# Substitutions in a nanobody against a bacterial heat-shock protein

The surface this nanobody covers, on a heat-shock protein from Gammaproteobacteria, consists of a helix, nearby strands and several loops. It offers a mixture of aromatic, aliphatic, polar and acidic side chains. All the structures and binding outcomes described here are computed predictions rather than measurements.

Target sequence: MHKPYFEPLVIQDQTYCLNHLNPFQLVLPSERARKDLRIHVRFTNHAFTSAYDAAAHDPAYPIIMDHGGRPRSFCELRYTLSHTLPGVISGFTHPATKVHQTAAQRNWAHVTQIETPKGPYYVFFELRRARKEDRHLQDLHLVVESAYPQDPSMPIPQLSGRMAFGLLCSKVYAGEPVSTRR

Starting nanobody: QVQLVESGGGLVQAGGSLRLACIASGRDLDFLVIAWFRQAPGKEREFVAAILLLVGTTYYGESVKGRFTISRDNAKNTVYLQMNRLKPEDTAVYFCAARDLGDPPRRSEEDFKFWGQGTQVTVSS

In silico complex, binder last:
Amino acid sequence: MHKPYFEPLVIQDQTYCLNHLNPFQLVLPSERARKDLRIHVRFTNHAFTSAYDAAAHDPAYPIIMDHGGRPRSFCELRYTLSHTLPGVISGFTHPATKVHQTAAQRNWAHVTQIETPKGPYYVFFELRRARKEDRHLQDLHLVVESAYPQDPSMPIPQLSGRMAFGLLCSKVYAGEPVSTRR
Amino acid sequence: QVQLVESGGGLVQAGGSLRLACIASGRDLDFLVIAWFRQAPGKEREFVAAILLLVGTTYYGESVKGRFTISRDNAKNTVYLQMNRLKPEDTAVYFCAARDLGDPPRRSEEDFKFWGQGTQVTVSS
Repeated sequence: MHKPYFEPLVIQDQTYCLNHLNPFQLVLPSERARKDLRIHVRFTNHAFTSAYDAAAHDPAYPIIMDHGGRPRSFCELRYTLSHTLPGVISGFTHPATKVHQTAAQRNWAHVTQIETPKGPYYVFFELRRARKEDRHLQDLHLVVESAYPQDPSMPIPQLSGRMAFGLLCSKVYAGEPVSTRR
Repeated sequence: QVQLVESGGGLVQAGGSLRLACIASGRDLDFLVIAWFRQAPGKEREFVAAILLLVGTTYYGESVKGRFTISRDNAKNTVYLQMNRLKPEDTAVYFCAARDLGDPPRRSEEDFKFWGQGTQVTVSS
């Protein structure tokens, strides 16, 4: 029996299910770590919301709070695209997958092959070694912090060098430096 | 620029069924919401049903919920409205309409940018 990680949203008598964003596990073989790495994947509600704008917000629609207590608005475009996220993240185990380091610490980006009218669909995530008390369950935590099309009117984090996702996972597991900057 | 062409209207007896089709053409069709509206003589247009083309999420007006089903073909360029258990009150011109995905979701006719020419549905007693 699976209960949803995100409760369905009911907006004007329509239900938006979010169970496609339930946490799941990836398994990545790593010669460098000498084991299969178990990666716990979860999503924030930024996967289906955008920043709240009081001037544009329709009061008939709910305000959704993120982890930091910041208000968010349901975004139909992001909700729609978020259905692709489990497949995109599962594809990270492919050896050819590269991820880009952003200017923020532990933040990484993947430019998907999904083109939208507003530009390519980007996925931003953090990757950390599981805390000591959680290591019986998983080796790494991957948190999808946000995902959205590149909006030419919005700044995006500067992308620097890239790394194979598998190498990134192995380095994070080992506590090694992960900078790609030169 | 999206073009919409409706078909499938006609005369049917009460209790019967009809299936309307809306053929969409243009760019970026996957990122549209396609809806049906209807307008009976002397009345304002009424939202009937909508579908998000990319993922298939559907919305229904209260008066048709349970009787009408909106769906799409595999190519996502044709949207169907299956109308079952038709009543004389369902008599109207049915319009296919399209809007971009929005935030928040919207069902008012003024939010829809592209419109077909309409197809007549007549339900006799």

Residues are numbered sequentially along each chain, not by an antibody scheme. At the start, the binder's CDR1 lies against the target loop around P117, CDR2 reaches from helix residues T80 and H83 to strand residues Q14 and Y16, and CDR3 runs past target E76 toward Y61. Every substitution is in the binder, and each variant is compared with its parent, the best design up to that point.

## V55→T

As a result of V55→T, predicted affinity for the target falls sharply. In the parent, this CDR2 valine rests against T80 and H83 of the target helix, whereas the variant cannot be placed reliably on the target. Threonine has nearly the same shape but trades a methyl for a hydroxyl, which suggests that this spot needs a nonpolar surface. The parent is kept.

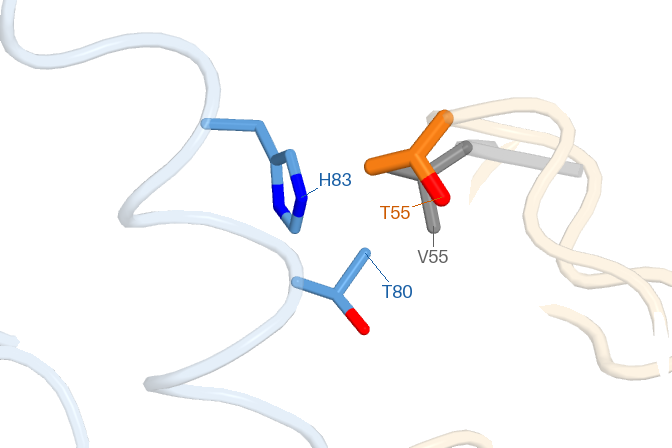
V55→T beside target T80 and H83, with the old side chain in gray, the new one in orange and target residues in blue. The close-ups each come from a single predicted structure, whose polar contacts are dashed; the text goes by what most predictions agree on, which may be fewer bonds.

## T58→L/Y59→V

Predicted binding by the T58→L/Y59→V variant trails that of the parent. In CDR2, T58 only grazes target Q14, while Y59 lies against target Q14 and Y16 and hydrogen-bonds to Y16 and E76. The variant's position on the target is uncertain, so its contacts cannot be read. Either substitution could be responsible, and neither is retained.

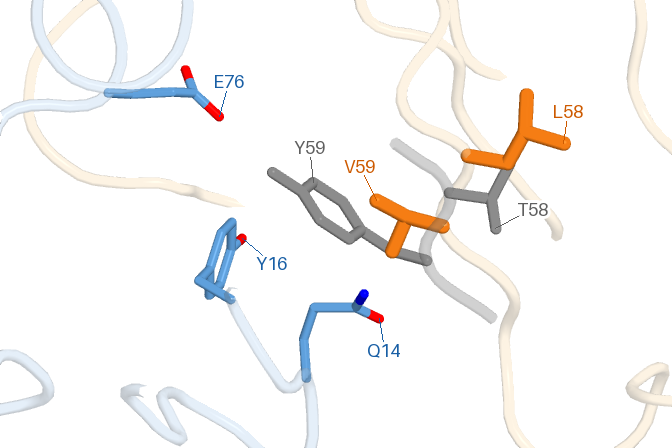
T58→L/Y59→V, shown with target Q14, Y16 and E76.

## D103→G

My read on D103→G is a probable gain in modelled affinity. The CDR3 aspartate hydrogen-bonds to target S50 and touches C75. Glycine gives these up and forms a main-chain hydrogen bond with the backbone of target E76. Elsewhere, binder P105 trades contact with target E76 for I11, and binder Y59 loses its hydrogen bond to Y16.

Glycine can adopt backbone angles that other residues resist, which may let the loop fit more closely. This variant becomes the parent.

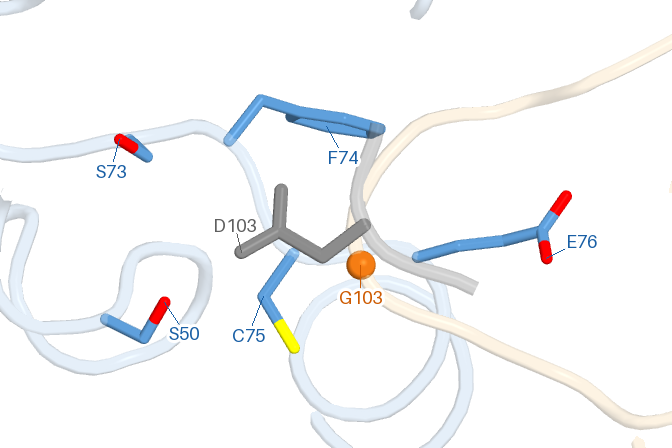
D103→G, shown with target S50, S73, F74, C75 and E76.

## P105→Q

Consider P105→Q. Relative to the parent, predicted affinity is greatly lowered. The CDR3 proline nestles among target I11, Y16, Y61 and F74, and with glutamine no dependable complex emerges. A flexible, polar side chain is probably a poor substitute for a compact ring in this largely aromatic pocket, so proline stays.

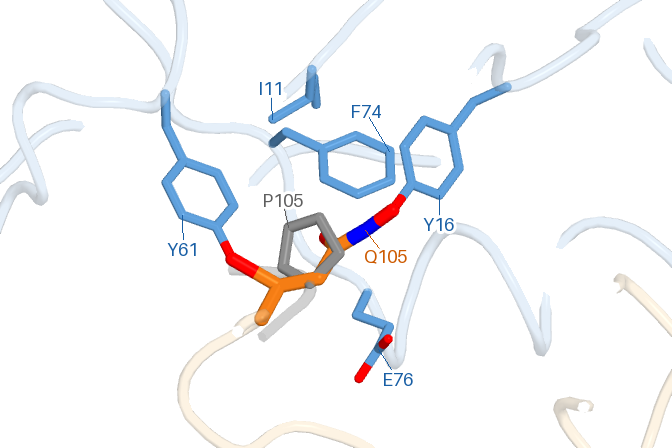
P105→Q, shown with target I11, Y16, Y61, F74 and E76.

## P105→Y

In summary, P105→Y is a large predicted setback and is discarded. Tyrosine might seem a natural partner for the target aromatics that surround the proline, yet the model again fails to settle on a binding mode. Taken with the glutamine result, this suggests that the pocket needs proline's small size, its constraint on the backbone, or both.

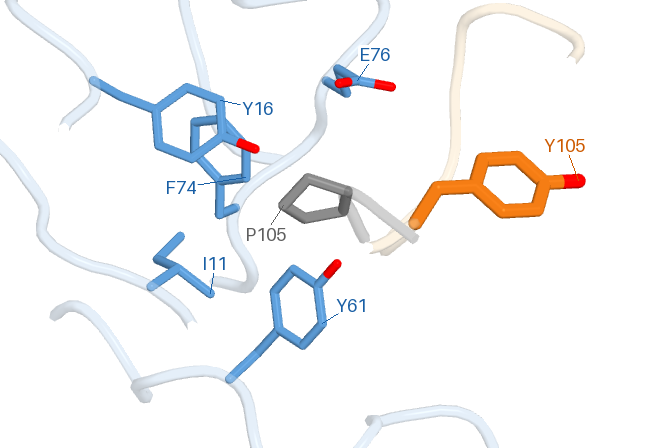
P105→Y, shown with target I11, Y16, Y61, F74 and E76.

## F31→E/P104→V

With F31→E/P104→V, much of the predicted affinity is lost. In the parent, F31 of CDR1 covers target E115, T116 and P117, and P104 of CDR3 leans on target Y61. The variant has no trustworthy placement. Glutamate would bring negative charge near target E115, and valine could loosen CDR3, but the two effects cannot be separated. Both are dropped.

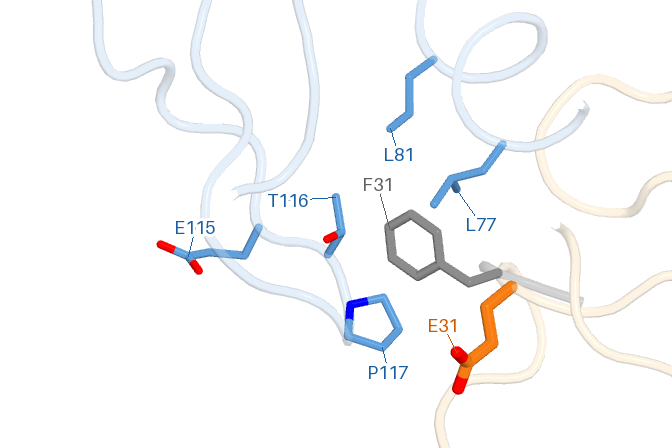
F31→E, shown with target L77, L81, E115, T116 and P117.

## Y59→S

Binding by the Y59→S variant is predicted to surpass that of the parent. The tyrosine touches target Q14 and Y16, while the much smaller serine keeps only Q14. These contacts do not explain the gain, though they suggest that the tyrosine is dispensable in this parent. Serine is carried forward alongside G103.

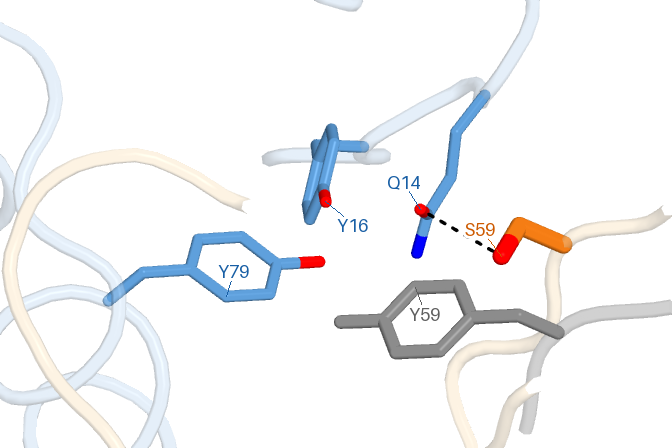
Y59→S, shown with target Q14, Y16 and Y79.

## G103→D

I read G103→D as a likely loss in computed affinity. The restored aspartate regains target S50 and C75 but gives up the main-chain bond to E76. Binder G102 also loses its backbone bond to target L77, and binder P105 shifts from target Y61 toward E76. This reversal supports the idea that backbone pairing is worth more here than the aspartate's contacts. Glycine remains.

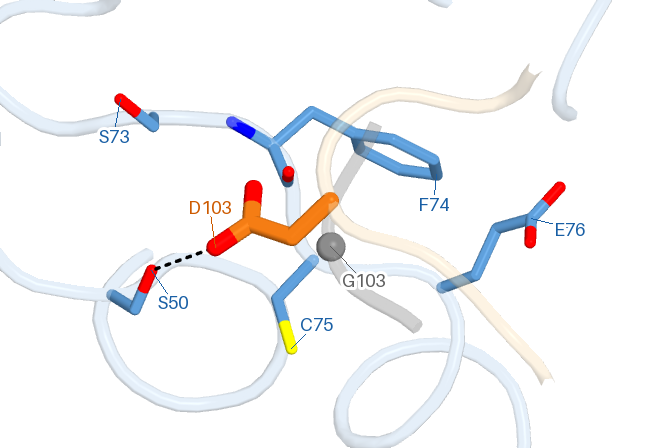
G103→D, shown with target S50, S73, F74, C75 and E76.

## D100→E

Take D100→E, which neither raises nor lowers predicted affinity appreciably. Both acidic side chains make only glancing contact with target E76. Adding a methylene preserves the charge at a CDR3 position that hardly engages the target, so a neutral result makes sense. The parent keeps D100.

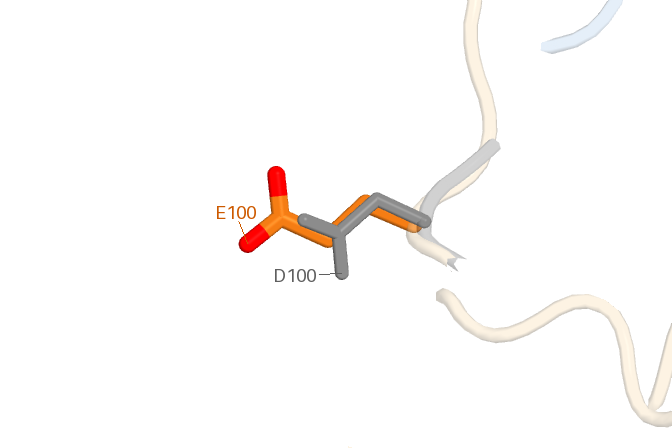
D100→E, with no target residue close enough to be drawn.

## V55→L/G102→V

The pair V55→L/G102→V amounts to a predicted setback. Leucine preserves the valine's contacts with target T80 and H83. G102, however, bonds through its main chain to target E76 and L77, and its replacement merely brushes target K118. Binder G103 loses its E76 bond too, and binder T57 and P105 leave target Y16 and Y61, respectively, although binder L52 picks up T80.

The disrupted backbone pairing points toward position 102, but this variant cannot isolate it. Neither substitution is adopted.

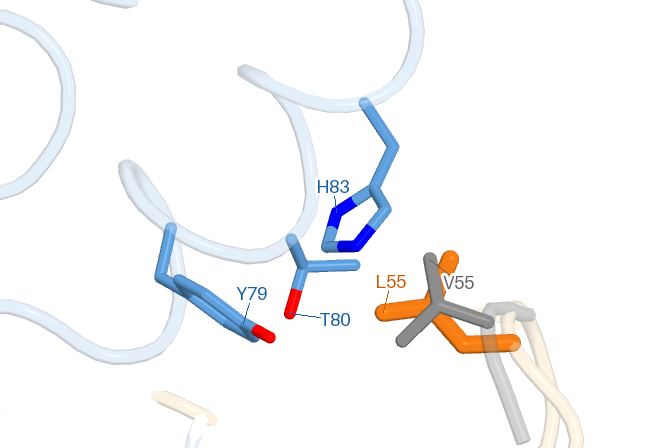
V55→L, shown with target Y79, T80 and H83.

## F31→E/S59→D

As a result of F31→E/S59→D, modelled affinity drops steeply. In this parent, F31 lies against target L77, L81, T116 and P117, and S59 touches target Q14. No convincing complex is found for the variant, which is set aside. Both variants containing F31→E fare badly, as would be expected if a charge replaced a ring on a mostly nonpolar patch, but each carries a second change.

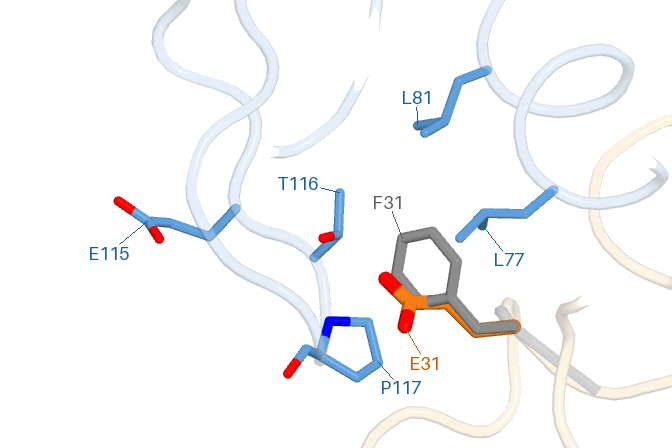
F31→E, with the variant laid onto the parent's pose, shown with target L77, L81, E115, T116 and P117.

## G102→K

Predicted binding by the G102→K variant falls far behind that of the parent. Lysine forfeits the glycine's bonds to target E76 and L77 and only skims target K118, a like charge. Neighboring G103 also loses its E76 bond, and new contacts from binder L52, T57 and P105 do not compensate. Since lysine and valine both accompany the loss of backbone pairing, there is probably little room for a side chain here. G102 stays.

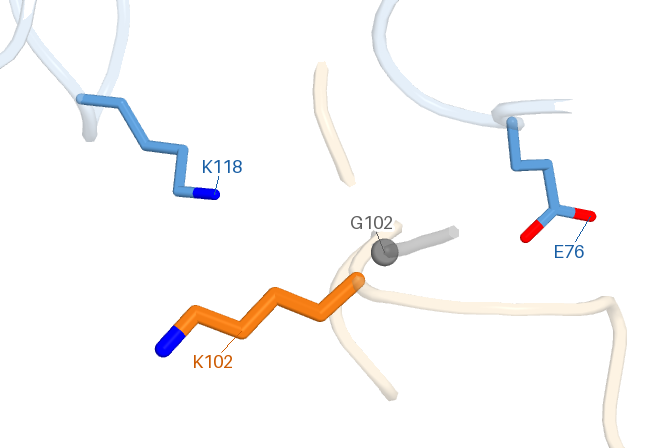
G102→K, shown with target E76 and K118.

## D28→T

My reading of D28→T is that it probably makes no real difference to predicted affinity. The CDR1 aspartate touches target P117, whereas threonine has no persistent partner on the target. That contact appears to contribute little, and the parent is unchanged.

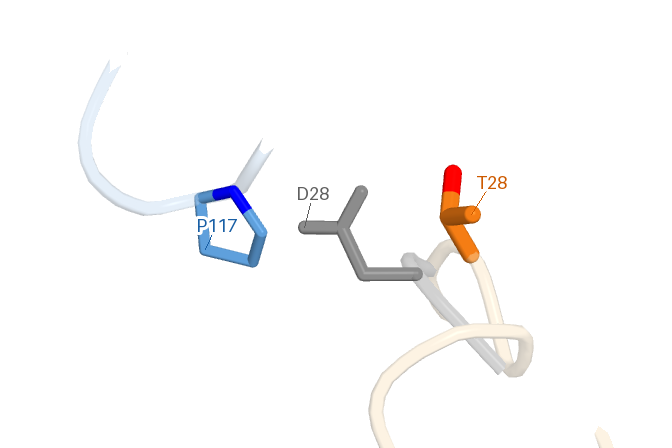
D28→T, shown with target P117.

## R99→K

Consider R99→K, which lowers computed affinity severely. The CDR3 arginine forms a salt bridge with target E76, but lysine holds no lasting contact. Binder G102 loses its bonds to E76 as well, and binder T57 leaves target Y16. New salt bridges, from binder R106 to target D58 and from binder R107 to E76, fail to rescue the design.

Positive charge alone seems insufficient. Arginine's longer reach and broad guanidinium group may hold the loop in register with E76, and R99 is retained.

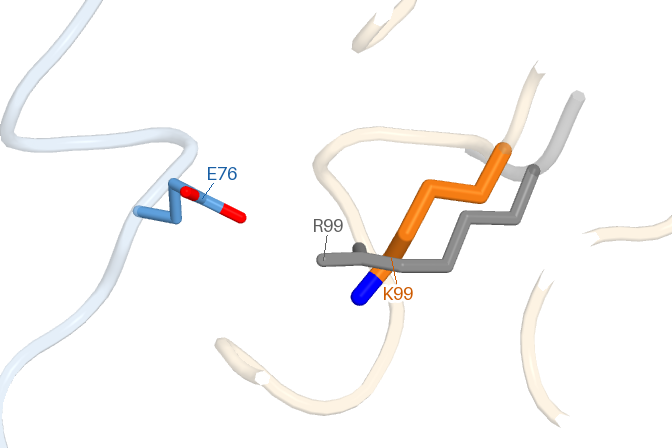
R99→K, shown with target E76.

## S59→R

In short, S59→R is a major setback in the predictions. Arginine touches target Q14 just as serine does, so the contacts offer no clear explanation. A long, charged side chain may be costly to accommodate here without a salt bridge in return. The parent keeps its serine.

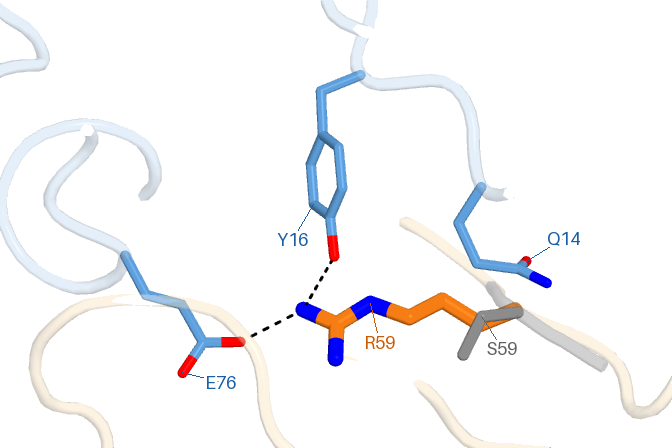
S59→R, shown with target Q14, Y16 and E76.

## R99→H/R106→H

Following R99→H/R106→H, predicted affinity is heavily reduced. In the parent, R99 pairs with target E76, while R106, also in CDR3, makes only light contact with target Y61. The variant's binding mode is unresolved. Histidine is shorter and mostly uncharged at neutral pH, so loss of the salt bridge is a plausible cause, although R106→H may contribute. Both arginines stay.

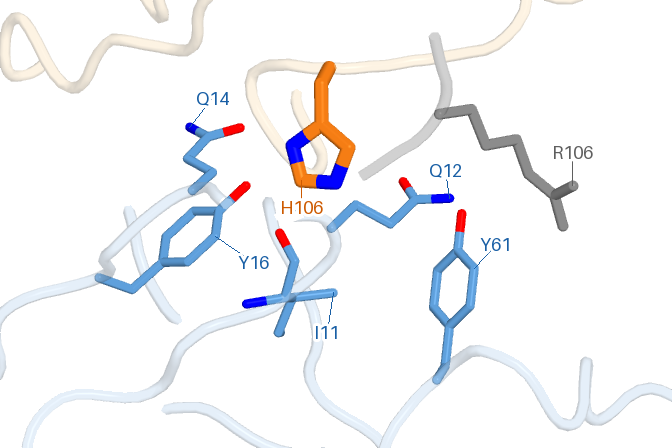
R106→H, with the variant laid onto the parent's pose, shown with target I11, Q12, Q14, Y16 and Y61.

## S59→F/P104→H

Binding by the S59→F/P104→H variant is expected to exceed that of the parent. Phenylalanine keeps the serine's contact with target Q14 and adds Y16. Where the proline touches only target Y61, histidine also reaches H57 and D58 and hydrogen-bonds to the D58 backbone. Binder R106 gains a salt bridge to D58, L52 meets target Y79 and P105 meets E76, while binder F31 and T57 lose target L81 and Y16, respectively.

Wider coverage of the target loop and strand could each help, so the credit belongs to the pair. This variant becomes the parent.

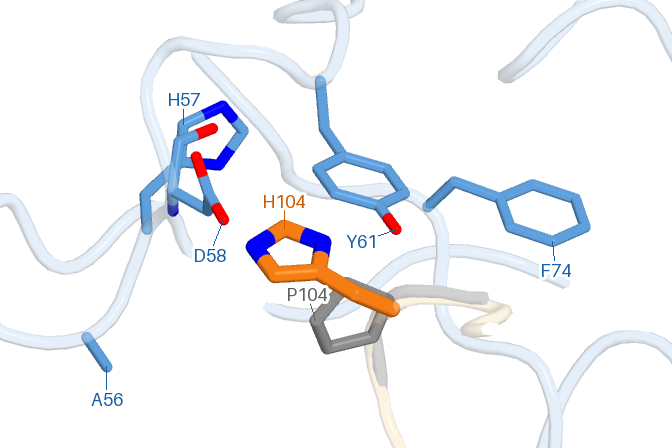
P104→H, shown with target A56, H57, D58, Y61 and F74.

## L52→K/F59→L

I read L52→K/F59→L as a probable large loss in modelled affinity. In the parent's CDR2, L52 rests on target Y79 and F59 on target Q14 and Y16. The variant cannot be positioned with any certainty. Lysine puts a charge in place of a nonpolar contact and leucine removes a flat ring, and either could matter. Neither is kept.

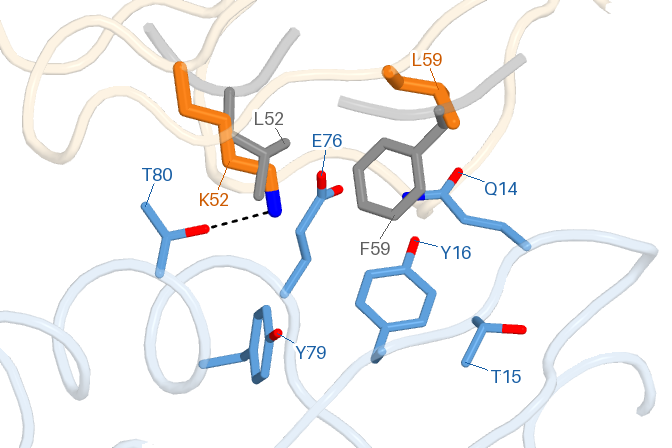
L52→K/F59→L, shown with target Q14, T15, Y16, E76, Y79 and T80.

## The resulting design

The best design overall carries Y59→F/D103→G/P104→H relative to the start. It is predicted to bind far better than the starting nanobody, and its interface is modelled with confidence.

Final nanobody: QVQLVESGGGLVQAGGSLRLACIASGRDLDFLVIAWFRQAPGKEREFVAAILLLVGTTFYGESVKGRFTISRDNAKNTVYLQMNRLKPEDTAVYFCAARDLGGHPRRSEEDFKFWGQGTQVTVSS

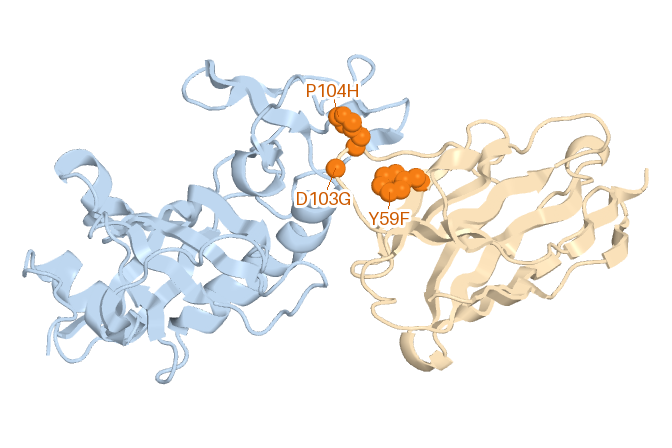
The whole final complex, with the target in pale blue, the binder in pale orange and the side chains that differ from the start as orange spheres.

## What this target wants from a binder

The predictions favor a CDR3 that fits closely around target E76 and L77. Binder R99 supplies the salt bridge, L101 lies against the helix, and glycines at 102 and 103 allow backbone pairing. Proline at 105 suits the pocket formed by target I11, Y16, Y61 and F74. The models argue against lysine at 99, added side chains on the glycines, and glutamine or tyrosine at 105.

Around this core, they favor nonpolar contacts, with binder V55 against target T80 and H83, where even threonine is poorly tolerated. Keeping F31 and L52 uncharged also looks prudent, although that evidence comes only from paired substitutions. Histidine at 104 reaches the target's H57–Y61 loop and is favored in combination with phenylalanine at 59. Position 59 also accepts serine, but arginine is best avoided there. At the margins, the changes tried at binder positions 28 and 100 make little predicted difference.